User: A loop tryptophan stands out at this site on bacterial flavodoxin. How does the starting minibinder engage it?

Target: MAKSLVAYFSATGTTKRLAERLAKVAGADLFQIEPQQPYTSADLNWSDGSSRTTQEKNDPSTRPAITGSPDTAPYDVVYIGFPIWWYTAPNVVHTFLEACNLAGKTVVPFATSDGSSMGRTAQSLAASAQGAKVEQGAVLNGASDARLARFVGRFQ

Starting binder: MTDEEIRRQYEALRRLVIRLTREAYERFEEEVDALAGDDSLDDLDALLARQQEEVRELFAGNPGAYKFLKQMQHGHELSDPEVQAEVLRRVQ

The two are predicted to dock like this:
């Protein structure tokens, strides 16, 4: 039986609630990715060209600092959860992946979005998850427990 | 318009767009799930192109809602009425 971790970043709580449900269904440990500088409402304003998230989108090499990362050695499968920002994962998710030793592990993205699919997000995340098998993942907000169980069953 | 009226109009449009796209996005995610174990980027690119066309056609009679969808795809939840009003103006 694969031991698994659900790690997630959530700016507004929507992804957090999904991640908690997924962890329960998967029997997984749970880890919150916490930016050292939390995102404020002003930071999240994509209509402002100088907002923090717009600046992060315009320079995808930025790595917002996080407060810590877990020991990943016990886990075979790492689910990585986030809201879709600008058609992909927020840069802080890349910070987390690069801070972890993921070699030999399966990394499974899952996301929340009102208006996007996963697109090419898994391909983008793979660059930060060296040595891992990064799965395509899915957008799962609003998913039933049955859908979450089917999703998890593919990887455990 | 009052802040409350702006918020109400913004949420109504947001809910409409979600309702119009829900089935198409659910089908797309199921099709991506069916690619499990297939590393072909060409298959994913084909699914993405088909999804984009399906979504465009869902909004063929409602260009304002389509513009709002394109704004929503930035992914940030917006709660400030001044920002919401600006988004509403952009999609008119």
């Amino acid at each position: 039986m694969a031991k698994s971790l659900v790690a997630y970043f959530s700016a507004t709580g929507t992804t957090k609630r999904l991640a908690e449900r997924l962890a329960k269904v998967a029997g997984a440990d749970l880890f919150q990715i916490e930016p050292q500088q939390p995102y404020t409402s002003a930071d999240l304003n994509w209509s402002d060209g100088s907002s923090r998230t717009t600046q992060e989108k315009n320079d995808p090499s930025t790595r917002p600092a996080i407060t810590g990362s877990p020991d990943t050695a016990p886990y075979d499968v790492v689910y990585i959860g986030f809201p879709i920002w600008w058609y992909t994962a927020p840069n802080v998710v890349h910070t987390f992946l690069e801070a972890c030793n993921l070699a030999g592990k399966t990394v499974v993205p899952f996301a929340t979005s009102d208006g996007s699919s996963m697109g090419r997000t898994a391909q983008s995340l793979a660059a930060s998850a060296q040595g891992a098998k990064v799965e395509q993942g899915a957008v799962l907000n609003g998913a039933s427990d049955a859908r979450l169980a089917r999703f998890v069953g593919r990887f455990q | 318009m009052t802040d409350e009226e702006i918020r109400r109009q913004y949420e109504a449009l947001r809910r409409l767009v979600i309702r119009l796209t829900r089935e198409a996005y659910e089908r797309f995610e199921e099709e991506v799930d069916a690619l499990a174990g297939d590393d072909s980027l060409d298959d994913l690119d084909a699914l993405l192109a088909r999804q984009q066309e399906e979504v465009r056609e869902l909004f063929a009679g409602n260009p304002g809602a389509y513009k709002f969808l394109k704004q929503m795809q930035h992914g940030h939840e917006l709660s400030d009425p001044e920002v919401q009003a600006e988004v509403l103006r952009r999609v008119q």

Advisor: That is target W46, contacted by binder Q71, H74, H76, L78 and V87. The binder's first two helices meet another patch, including target D114 to R120. All structures and binding changes here are computational predictions, not observations.

User: How do the binder mutations F28S/H74W affect the thermodynamic favourability of binding?

Advisor: It is predicted to drop sharply, so the starting design stays the baseline, the best so far. Binder F28 rests against target S117, while binder H74 touches target W46 and W86, sharing a backbone hydrogen bond with the latter. The variant cannot be placed reliably. Lost packing at position 28 or crowding at 74 could be responsible.

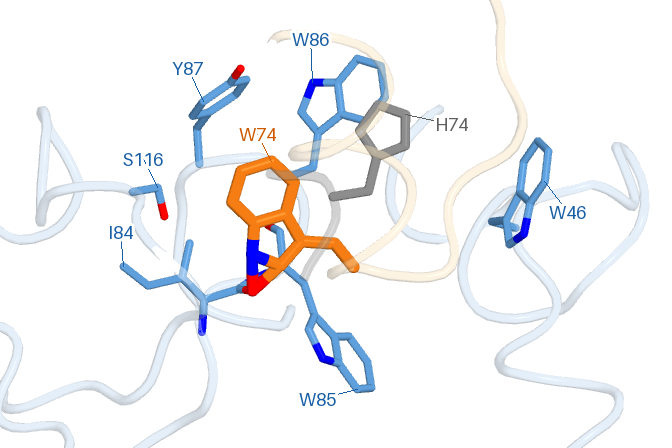
Binder H74W, old side chain gray and new orange, with target residues including W46, W85 and W86 in blue. Dashes in these pictures mark polar contacts in a single prediction; the text follows the consensus of the predictions, so the two can differ.

User: Does A36Y/H74T compromise recognition of the target?

Advisor: Yes, predicted recognition suffers. Binder Y36 only grazes target R154, as alanine does, and binder T74 keeps histidine's packing partners and backbone bond. The contacts do not explain the loss.

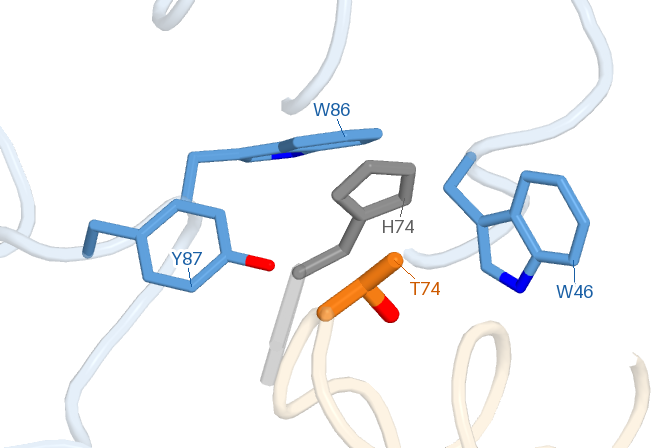
Binder H74T beside target W46, W86 and Y87.

User: Is the binder improved by E29L/L44G?

Advisor: It appears not; modelled binding worsens greatly, with no dependable placement. Binder E29 hydrogen-bonds to the backbone of target V139, which leucine's side chain cannot do. Binder L44 only brushes the target, but glycine may destabilise its helix.

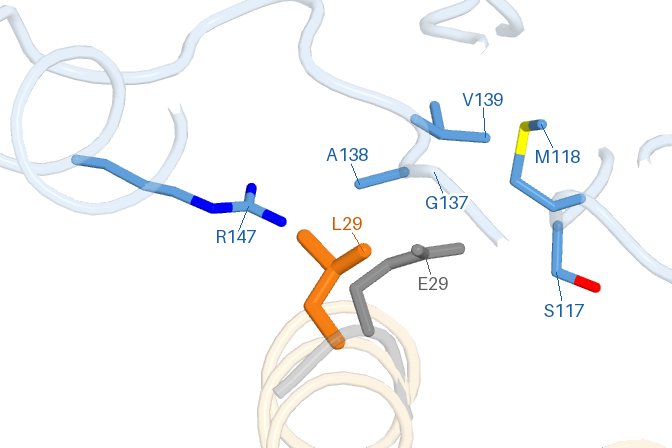
Binder E29L, overlaid on the baseline pose, near target A138 and V139.

User: True or false: Q71L/H74K would outperform the baseline.

Advisor: False, it is expected to underperform. Both original residues sit in binder helix 3 against target W46. Replacing an amide and a ring may disturb that fit, though the new contacts are uncertain.

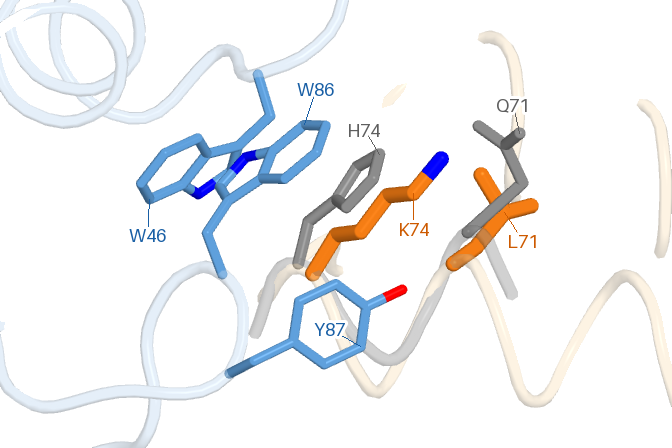
Binder Q71L/H74K with target W46, W86 and Y87.

User: Is the binder worse after V32A/D33Q?

Advisor: No, it is predicted to bind far better, and it becomes the baseline. In helix 1, the smaller A32 still touches target Q136. Binder Q33 stays against target R154 but trades aspartate's salt bridge for a hydrogen bond to target E135. Binder F28 also gains contact with target G119. A neutral amide may suit the acidic E135 better, and alanine may let the helix settle, but this trial cannot separate them.

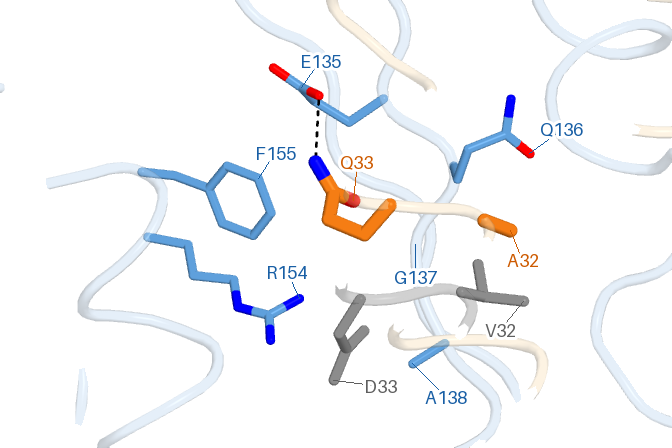
Binder V32A/D33Q near target E135, Q136 and R154.

User: Rate R14D/A36L: helps, hurts, or neutral?

Advisor: It hurts predicted binding badly, leaving the arrangement uncertain. Binder R14 forms a salt bridge with target D114, so aspartate could turn attraction into repulsion. Binder A36, in a loop, has no consistent contact to lose.

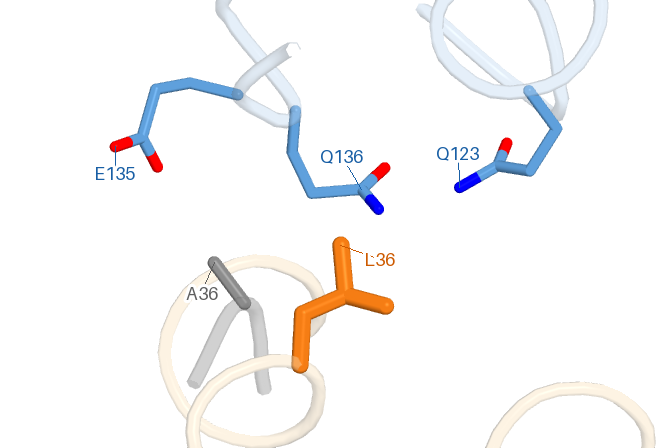
Binder A36L, overlaid on the baseline pose, near target Q123, E135 and Q136.

User: What does L48A/H74R do to the favourability of binding?

Advisor: Computed favourability falls steeply. In helix 2, alanine loses leucine's contacts with target G119 and R120, probably for lack of reach. Binder R74 keeps the backbone bond to target W86, but both it and binder V87 lose contact with target W46.

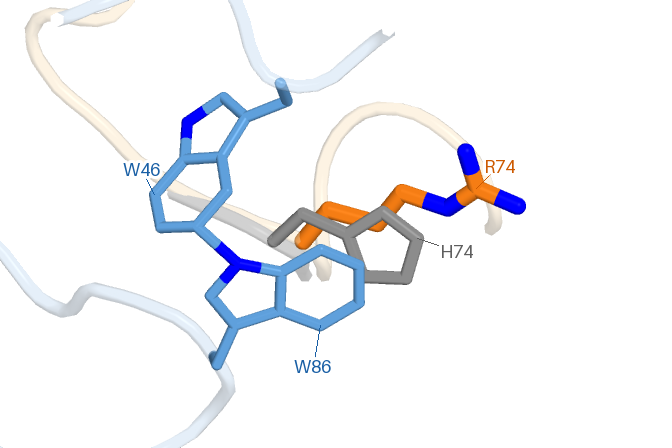
Binder H74R beside target W46 and W86.

User: Does Q33Y/H74F compromise recognition?

Advisor: Yes, modelled recognition weakens. Binder Y33 lies against target R154 and F155 but gives up the hydrogen bond to E135. Binder F74 still touches target W46 and W86 but loses the backbone bond. Aromatic packing may not repay those missing bonds.

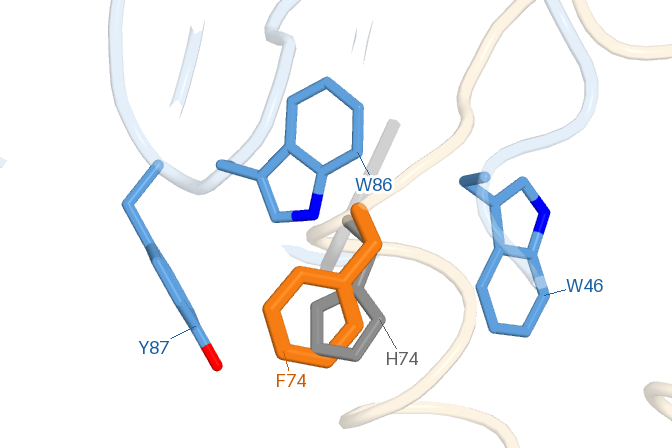
Binder H74F with target W46, W86 and Y87.

User: Does L44K/L48V improve the binder?

Advisor: Apparently not; predicted binding is much weaker, with no trustworthy placement. In the baseline, binder L44 meets target Q123, and binder L48 meets target G119 and R120. Lysine adds positive charge near that arginine, and valine may be too short.

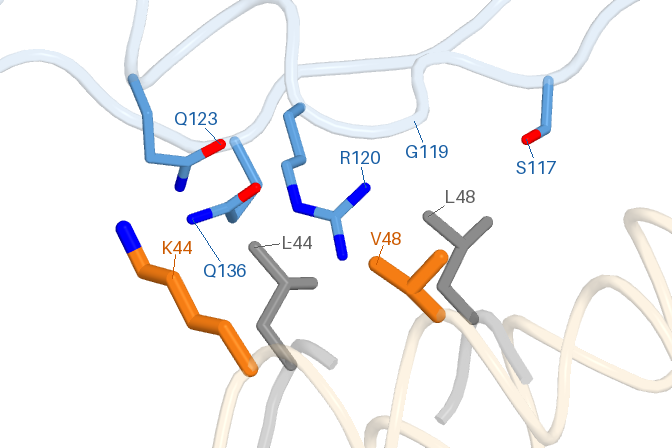
Binder L44K/L48V, overlaid on the baseline pose, near target G119, R120 and Q123.

User: True or false: A32F/L48R would beat the baseline.

Advisor: False, it is expected to fall far short, and its contacts are unresolved. Phenylalanine may crowd target Q136 where alanine fits, while arginine replaces a nonpolar contact with a charge that target R120 could repel.

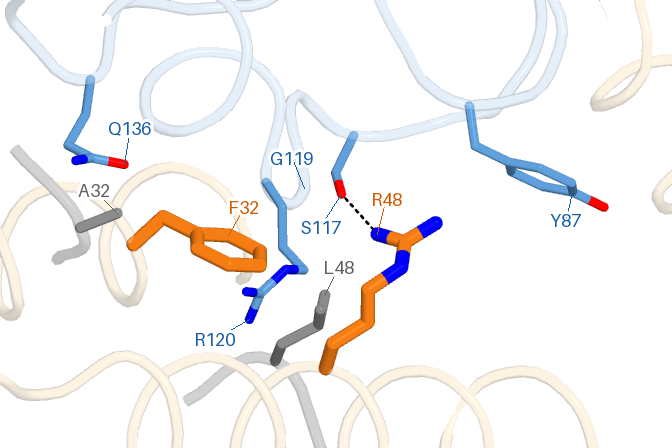
Binder A32F/L48R with target G119, R120 and Q136.

User: Is the binder worse after L44R/L48Q?

Advisor: Yes, it is predicted to bind far worse. Binder R44 only skims target Q123, and binder Q48 keeps target R120 but loses G119. Binder F28 also loses its packing against target S117 and G119. This patch seems to prefer nonpolar partners.

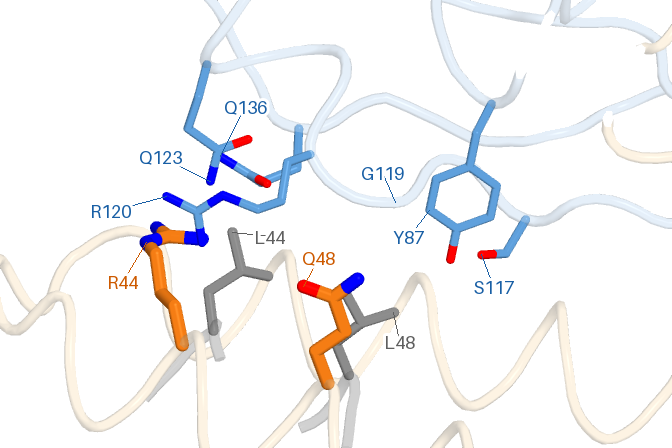
Binder L44R/L48Q near target G119, R120 and Q123.

User: Does Y25E/E29L help, hurt, or make no difference?

Advisor: It hurts modelled binding severely, and no reliable pose emerges. In the baseline, binder Y25 lies along target G115 to S117 and hydrogen-bonds to the G115 backbone. Binder E29 bonds to the backbones of target M118 and V139 and pairs with R147. The mutations probably dismantle much of this network.

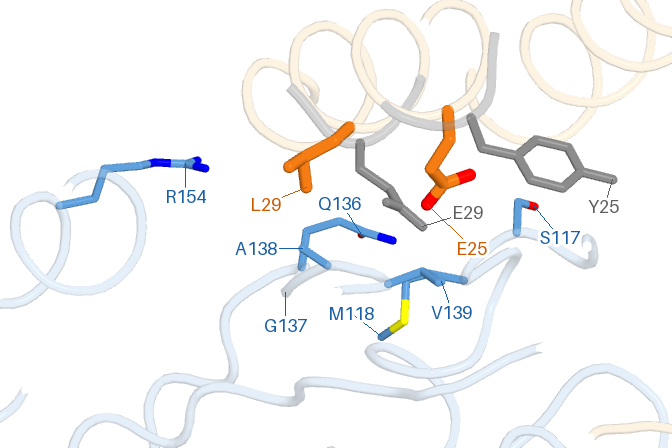
Binder Y25E/E29L with target S117, M118 and V139.

User: How does Q51H/V83H affect the favourability of binding?

Advisor: It goes down in the prediction. Binder H51 retains the hydrogen bond to target S117, and binder H83 still touches target N45. Elsewhere, binder H76 and R90 lose hydrogen bonds to target W46 and S47 respectively, suggesting that the rings shift the fit.

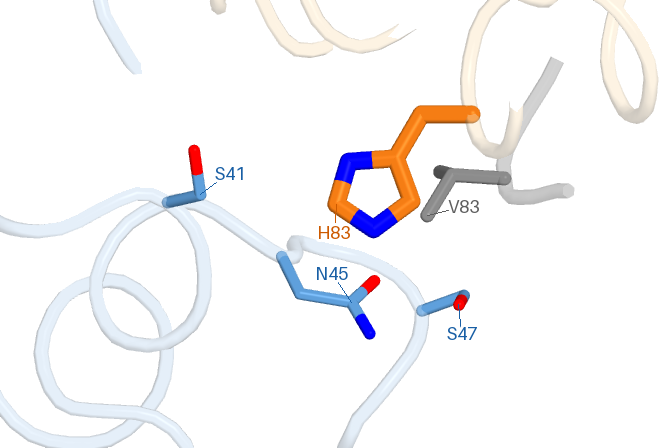
Binder V83H beside target S41, N45 and S47.

User: Is recognition compromised by E29V/L69S?

Advisor: Yes, predicted recognition is heavily compromised, with no clear bound arrangement. Valine cannot supply binder E29's side-chain hydrogen bonds or salt bridge, and serine may forfeit binder L69's packing against target G115.

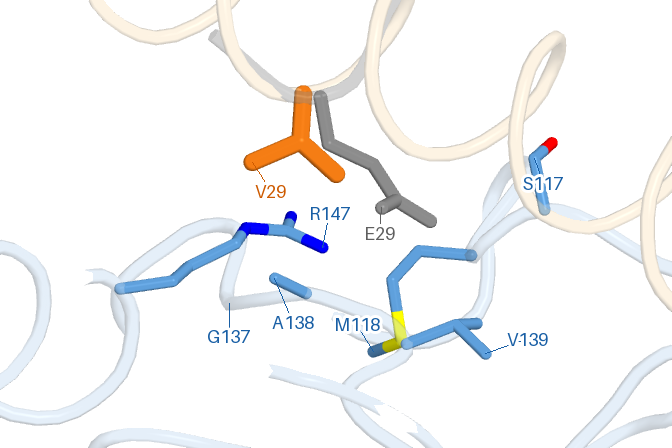
Binder E29V, overlaid on the baseline pose, near target M118, V139 and R147.

User: Is the binder improved by L44F/H76P?

Advisor: It appears so; predicted binding improves, making this the baseline. Binder F44 keeps target Q123 and also reaches R120. In the binder's loop, P76 gives up histidine's hydrogen bond to target W85 but nestles against target L44, W46, T53, W85 and W86, keeping the backbone bond to W46. Binder E29 loses its salt bridge to target R147. Proline often packs well against aromatic rings, as phenylalanine does against arginine, so either mutation could contribute.

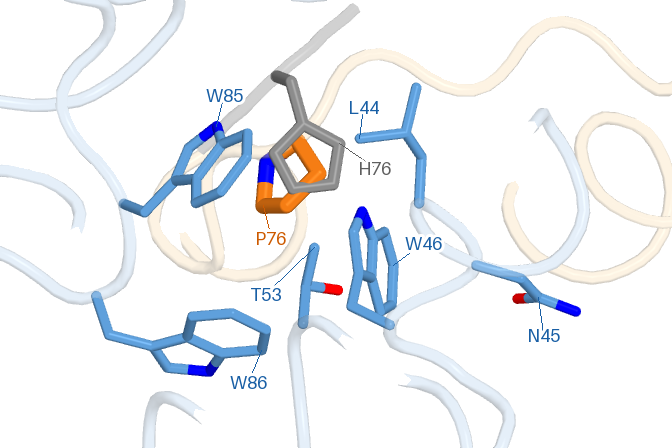
Binder H76P among target L44, W46, T53, W85 and W86.

User: Which design is best overall?

Advisor: The one carrying V32A/D33Q/L44F/H76P, predicted to bind far better than the start, with a confidently modelled interface.

Final binder: MTDEEIRRQYEALRRLVIRLTREAYERFEEEAQALAGDDSLDDFDALLARQQEEVRELFAGNPGAYKFLKQMQHGPELSDPEVQAEVLRRVQ

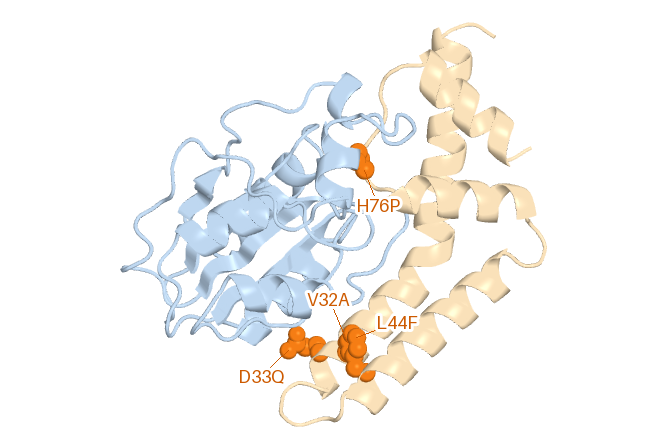
The final complex, target pale blue and binder pale orange, with side chains that differ from the start as orange spheres.

User: What does this target want from a binder?

Advisor: Every trial pairs two mutations, so individual preferences are inferences. At the target's tryptophans, the predictions favour binder H74 and P76, combining compact rings with backbone hydrogen bonds. Near target R120 and Q123, they favour nonpolar binder F44 and L48, alongside binder D45's salt bridge.

Along binder helix 1, they favour positive R14 opposite target D114, aromatic Y25 and F28 over the target's glycine- and serine-rich loop, E29 to accept backbone hydrogen bonds, and small A32 beside the neutral amide of Q33.

They argue against replacing binder H74, reversing the charge at 14, making 29 hydrophobic, putting bulk at 32, or placing smaller, polar or positively charged side chains at 44 and 48.